# Substitutions in a minibinder against an archaeal Trm112p-like protein

The target is a Trm112p-like protein from Archaea.

Target sequence: MMFRLMDLLACPICKSFPLKLLIFKKGESRKVGKPPKCEEYCGYDGKSVSELDRLHCDICAKVEIIDGMLICPSCGRWYPIEEEIPRMMPDEFREKDEELKFLKKHASAIPSEILMNGKPFHL

Starting binder sequence: LKPVFAIRKKDKVIFGLQDENGKFNFLEIEKNEEPLTGKKILEAIEKKNFIEEEDVDEEVLDAFLNF

Here is the predicted structure of the unmutated complex.
């Protein structure tokens, strides 16, 4: 997943934008060319584009997000990023045991509020 | 069909649904509607109330092919 996608992602449940990003693992992007420029939200700096004095899009475009977490600040739902893929499924498509396994795997990097009270599943 | 992720566009949220062959279908949801439940998303999938890959905006398709 590229940081550029953060300008597009919305919570599939509450429709909130932007989402919060946590990175557990990153690597070098193998994608050719430059992604489209962000219009409203810079995922790399975690701020609105209008709040930034400078953009670092050349550095941003070189990073691949391998593992991480997306968090909806409105409803408190979290969504895993695994093997470069954001998995933003509705609650009915999510399997509790696999989701708890993901939380345990990354527990030291996840805020306590999400780890203990996050939706749809928490420890 | 398997949900992947959702993107924003204007006053809508567009949900990407991928079949077993990797082809995308899309579900458009109005932002001003009541809070969406997973049951409402499942109901729309079961009713086949979605937009095929060939009929969706190129900008939307590009976001789901090049994330």

All structures and substitution effects described here are computed predictions, not measurements.

Trial 1. If K39R is introduced into the binder's first helix, binding is predicted to weaken. Lys39 only grazes target Glu92, and arginine does no more. The positive charge is retained, but the larger head group finds no steady salt bridge. The contacts do not explain the loss, and the starting design remains the current lead.

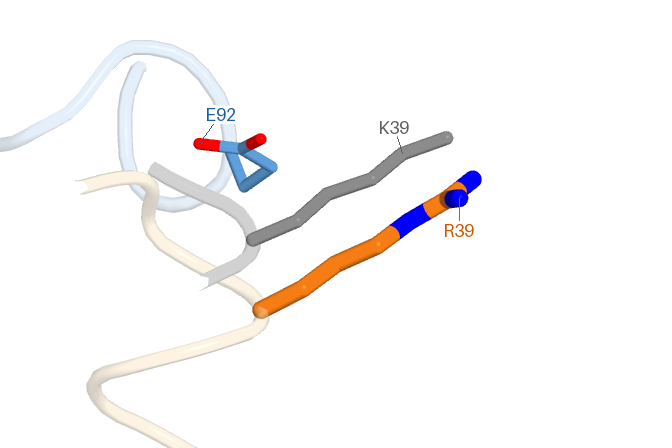
K39R beside target Glu92, with the old side chain in gray, the new one in orange and the target in blue. Here and below, any dashes link polar atoms that lie close in one sampled model; only those that persist from model to model count as bonds in the text.

Trial 2. The first-strand substitution F5G greatly weakens predicted binding. Phe5 lies against a hydrophobic patch formed by target Leu5, Leu9, Pro86 and Met88; with glycine, the binder cannot be placed reliably on the target. Glycine removes the ring and makes the strand more flexible, and either change could account for the result. Phe5 stays.

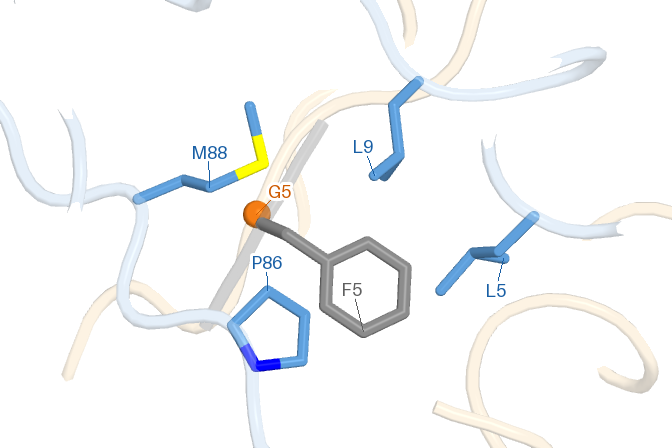
F5G with target Leu5, Leu9, Pro86 and Met88.

Trial 3. The R8I variant loses predicted affinity. Arg8, on the binder's first strand, forms salt bridges with target Asp7 and Glu40, hydrogen-bonds to the Asp7 backbone, and rests against target Leu8, Phe17 and Glu40. Isoleucine keeps only the backbone hydrogen bond to target Leu8 and now touches target Ala10. New contacts elsewhere, including a salt bridge from binder Glu59 to target Arg4, apparently cannot replace a long, positive side chain at this acidic site. Arg8 stays.

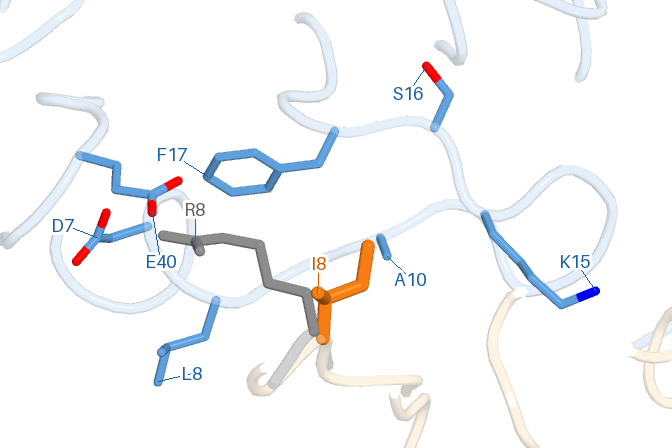
R8I with nearby target residues, including Asp7, Leu8, Ala10, Phe17 and Glu40.

Trial 4. If F67P is introduced at the binder's C-terminus, binding is predicted to improve. Proline gives up the phenylalanine's packing against target Leu5, Ile85 and Pro86 but keeps the backbone hydrogen bond to target Lys31. Elsewhere, binder Ile29 gains contact with target Lys15. The local contacts do not explain the improvement, though proline may help by restraining the end of the chain. F67P is carried forward in the current lead.

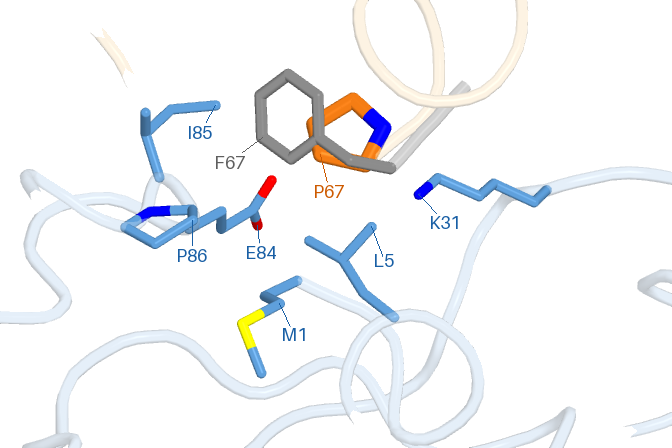
F67P with nearby target residues, including Leu5, Lys31, Ile85 and Pro86.

Trial 5. The conservative substitution V4L, in the binder's first strand, strengthens predicted binding. Both residues make the same backbone hydrogen bond with target Met88. Binder Phe15 loses contact with target Pro90, binder Glu34 loses its backbone hydrogen bond to target Lys15, and binder Lys2 approaches the like charge of target Arg87. None of these shifts is an obvious reason for the gain. V4L joins F67P in the current lead.

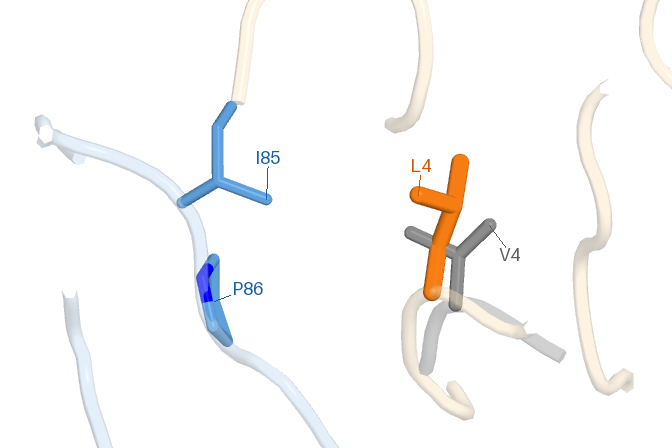
V4L with target Ile85 and Pro86.

Trial 6. The variant combining F15L and E34A loses much of its predicted affinity. Phe15, on the binder's second strand, rests on target Pro12, while loop residue Glu34 only brushes target Lys15. The variant has no dependable bound arrangement. Aromatic rings stack well on proline, so losing the ring is a plausible cause, but the two effects cannot be separated. Neither substitution is kept.

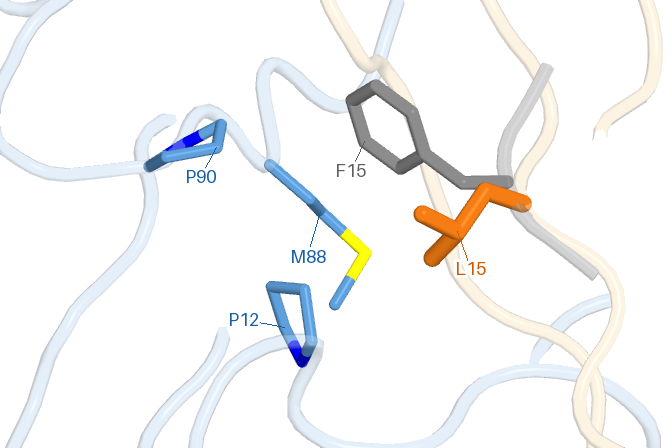
F15L with target Pro12, Met88 and Pro90.

Trial 7. If G38Y is introduced into the binder's first helix, binding is expected to weaken sharply. The Gly38 backbone hydrogen-bonds to target Glu92. Tyrosine makes no lasting contact with the target, and the binder docks differently. The close backbone approach probably leaves no room for a large ring, so Gly38 stays.

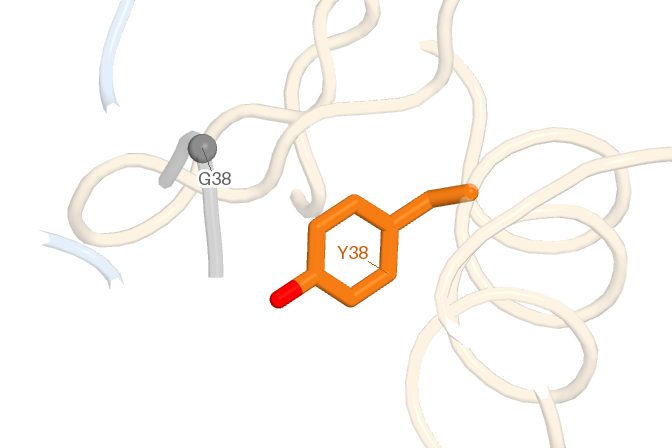
G38Y, with the old binder laid onto the new pose and no target residue close enough to draw.

Trial 8. The second-strand substitution V13W greatly weakens modelled binding. Val13 fits against target Ala10 and Lys15, whereas tryptophan touches only Lys15. Binder Arg8 also loses its packing against target Leu8 and Glu40, and binder Ile29 leaves target Lys15. The bulky indole seems to displace its neighbours at a site that valine fills adequately. The substitution is dropped.

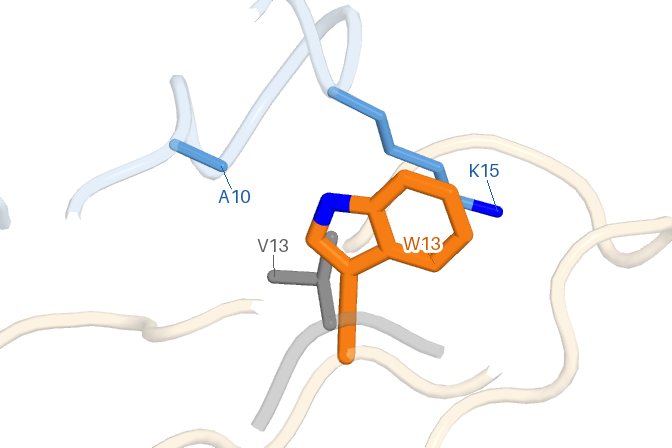
V13W with target Ala10 and Lys15.

Trial 9. The N66Q variant suffers a large loss of predicted affinity. Asn66, in the binder's C-terminal loop, has only marginal contact with target Lys31, yet with glutamine the complex cannot be modelled with confidence. The amide is preserved and the side chain grows by just one methylene, so the contacts offer no explanation for an effect this large. Asn66 stays.

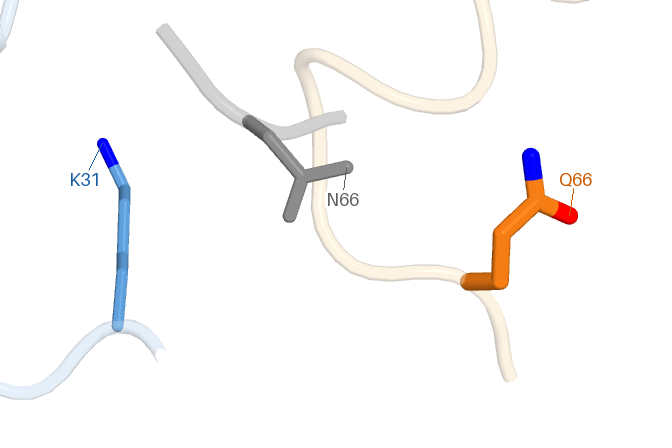
N66Q near target Lys31, with the variant laid onto the earlier design's pose.

Trial 10. If F15Y and P67L are introduced together, binding is predicted to weaken. Binder Tyr15 keeps the contact with target Pro12 and adds a hydrogen bond to the backbone of target Met88. Binder Leu67 retains the hydrogen bond to target Lys31 but lacks a backbone bond to target Met2 that Pro67 makes in the current lead. The loss at the terminus may outweigh the new bond, although either substitution could be responsible. Both are dropped.

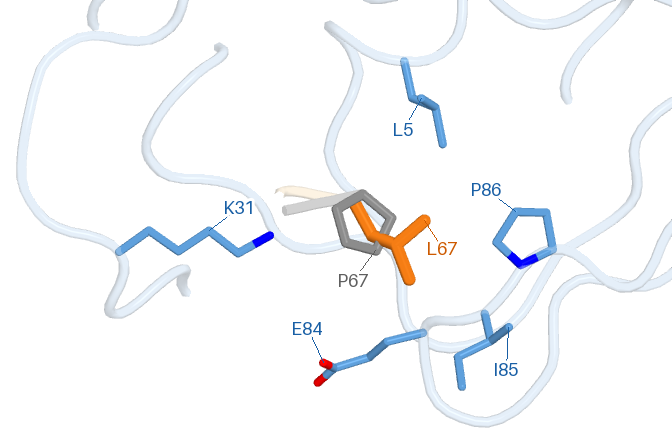
P67L with target Leu5, Lys31, Glu84, Ile85 and Pro86.

Trial 11. Pairing A6Q in the binder's first strand with I41Y in its first helix greatly weakens predicted binding. Gln6 still touches target Pro12 but loses alanine's backbone hydrogen bond with target Ala10. Tyr41 keeps isoleucine's contact with target Phe93 but not with Pro90. Binder Arg8 loses its salt bridge to target Asp7, while binder Asp62 gains one to target Arg4. Added bulk may shift the interface, though neither substitution is isolated here, and neither is kept.

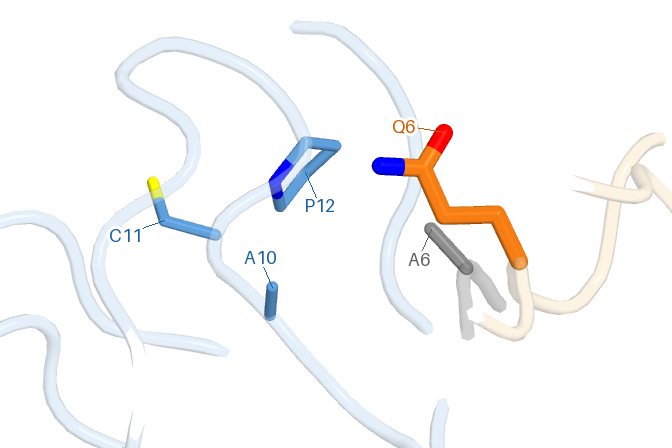
A6Q with target Ala10, Cys11 and Pro12.

Trial 12. The A6F variant loses a great deal of computed affinity. Phenylalanine reaches target Met88 as well as Pro12, but the backbone hydrogen bond with target Ala10 disappears, as it does with glutamine. Binder Phe15 also comes off target Pro12, and binder Arg8 no longer lies against target Glu40. Position 6 probably needs a small side chain to let the two backbones meet. Ala6 stays.

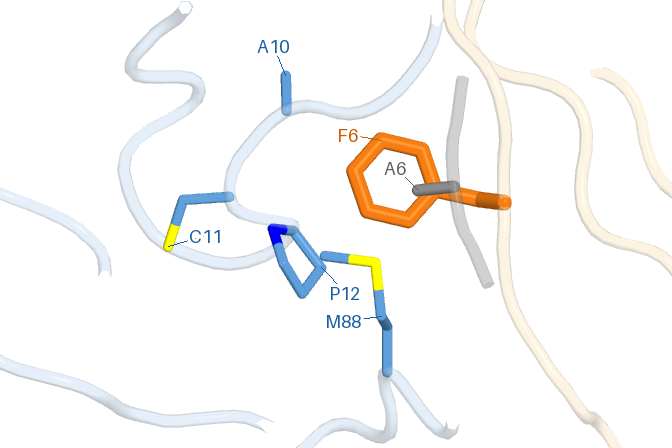
A6F with target Ala10, Cys11, Pro12 and Met88.

Trial 13. If P3I is introduced near the start of the binder's first strand, predicted binding stays about the same. Pro3 contacts target Met89 and Phe93; isoleucine keeps both and adds target Pro90. Either nonpolar side chain appears adequate for this hydrophobic surface, and the extra contact brings no clear benefit. The current lead keeps Pro3.

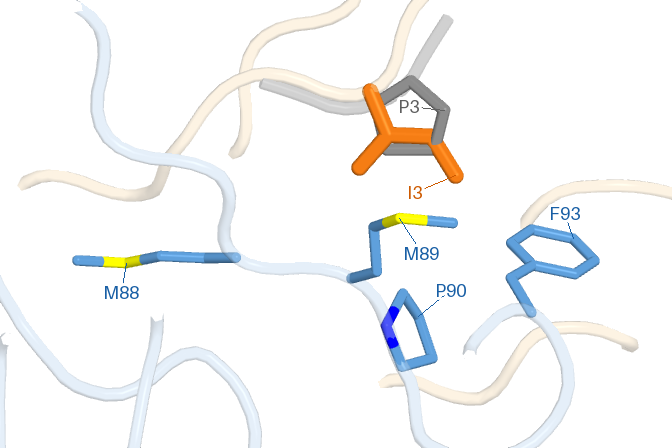
P3I with target Met88, Met89, Pro90 and Phe93.

Trial 14. The loop substitutions K31V and N66Q together greatly weaken predicted binding. Binder Lys31 only skims target Lys15, as binder Asn66 does target Lys31, and the variant finds no convincing placement. N66Q alone has a similarly severe effect in trial 9, so K31V evidently fails to rescue it, but its own effect remains unknown. Neither is carried forward.

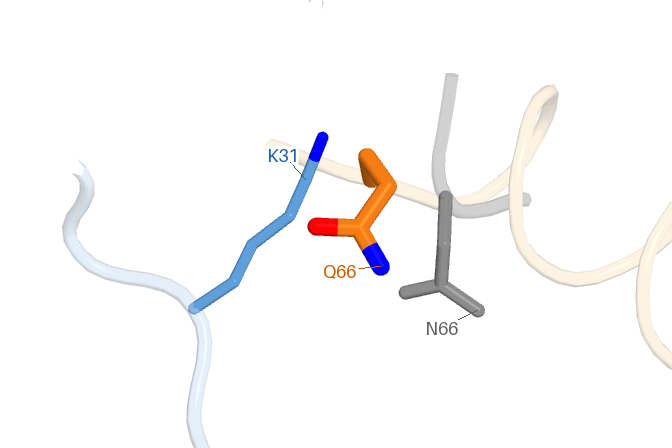
N66Q beside target Lys31, with the double variant laid onto the earlier design's pose.

Trial 15. The K2Q variant roughly keeps its predicted affinity. Lys2, on the binder's first strand, sits near the positive charge of target Arg87. Neutral glutamine removes that pairing and makes only glancing contact with the arginine. Any repulsion is probably minor, perhaps because these flexible side chains can turn toward solvent. The current lead keeps Lys2.

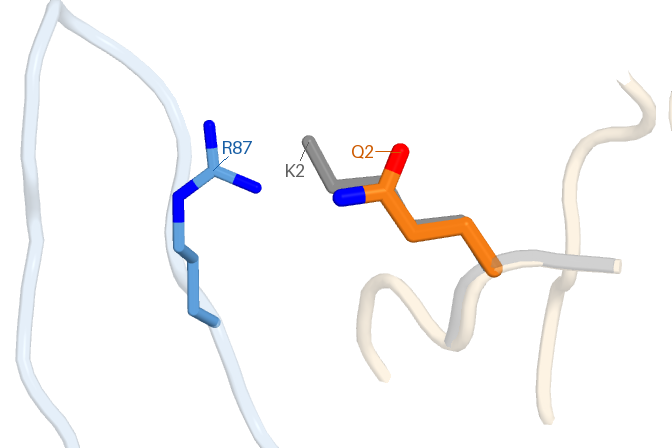
K2Q with target Arg87.

Trial 16. If R8F is introduced into the binder, binding is predicted to weaken severely. The ring settles against target Ala10, Pro12 and Lys15, abandoning arginine's salt bridges and its backbone hydrogen bond with target Leu8. Binder Ala6 also loses its hold on target Ala10 and Pro12. Both hydrophobic replacements at position 8 forfeit the charge pairing, but phenylalanine also disrupts the backbone bonds, which may explain why it costs more than isoleucine. Arg8 stays.

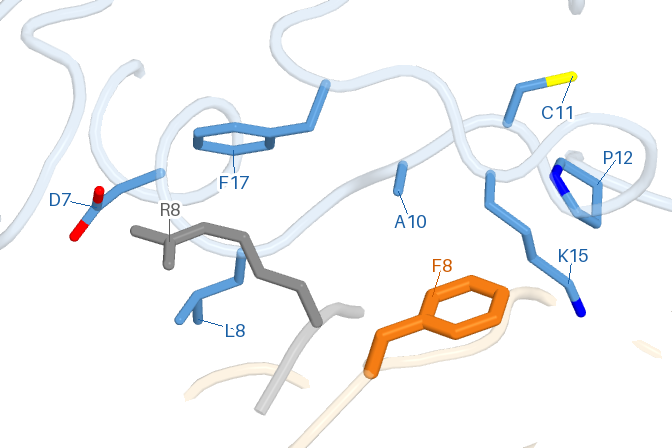
R8F with nearby target residues, including Asp7, Leu8, Ala10, Pro12 and Lys15.

Trial 17. The aromatic pair L17F and L42F in the binder strengthens predicted binding. Position 17, on the second strand, has no persistent target contact with either side chain. Position 42, in the first helix, meets target Phe93 before and after, now with a ring of its own. Binder Leu1 also gains contact with Phe93, while binder Phe15 leaves target Pro12. Aromatic packing at position 42 or better internal packing at position 17 could be responsible; the trial does not distinguish them. Both are kept.

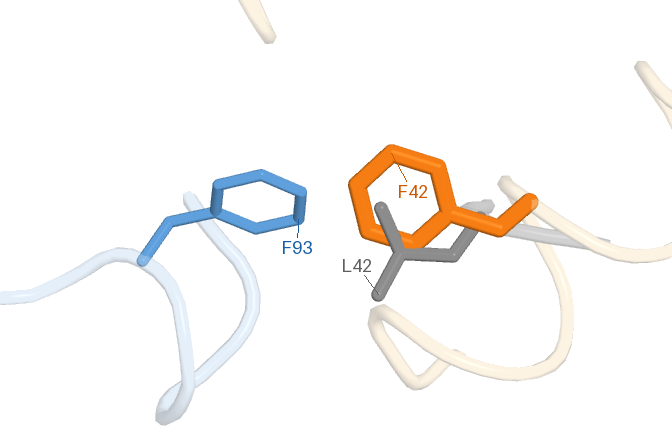
L42F with target Phe93.

The best design overall carries V4L, L17F, L42F and F67P. Its predicted binding is far better than that of the starting design, and its interface is modelled with confidence.

Final binder sequence: LKPLFAIRKKDKVIFGFQDENGKFNFLEIEKNEEPLTGKKIFEAIEKKNFIEEEDVDEEVLDAFLNP

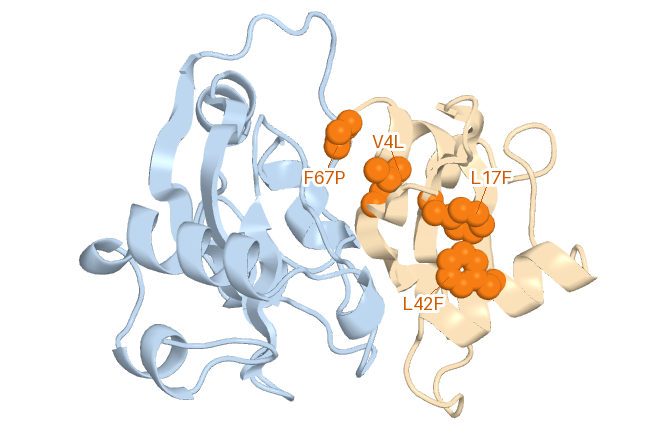
The whole final complex, with the target in pale blue, the binder in pale orange and the side chains that differ from the start as orange spheres.

The predictions favor a binder whose first strand carries the interface, with backbone hydrogen bonds from positions 4, 6 and 8 to target Met88, Ala10 and Leu8, respectively. Along that strand they favor leucine over valine at 4, a large hydrophobic side chain such as phenylalanine at 5, a small one such as alanine at 6, and arginine at 8 to pair with target Asp7 and Glu40. Beside it, a compact binder Val13 suits target Ala10 and Lys15, and binder Phe15 lies against target Pro90 in the final model.

Around target Met89, Pro90 and Phe93, the predictions favor nonpolar cover, supplied by binder Leu1, Pro3, Leu36, Ile41 and Phe42, with Gly38 bringing the helix backbone to target Glu92. Binder Phe42 is supported only together with Phe17. At the C-terminus, Asn66 and Pro67 are preferred, for reasons the contacts leave unclear. Glutamine at position 2 and isoleucine at position 3 are tolerated without benefit. The changes to avoid, as modelled, are added bulk at binder positions 6, 13 and 38, glycine at 5, hydrophobic replacements for Arg8, and glutamine at 66.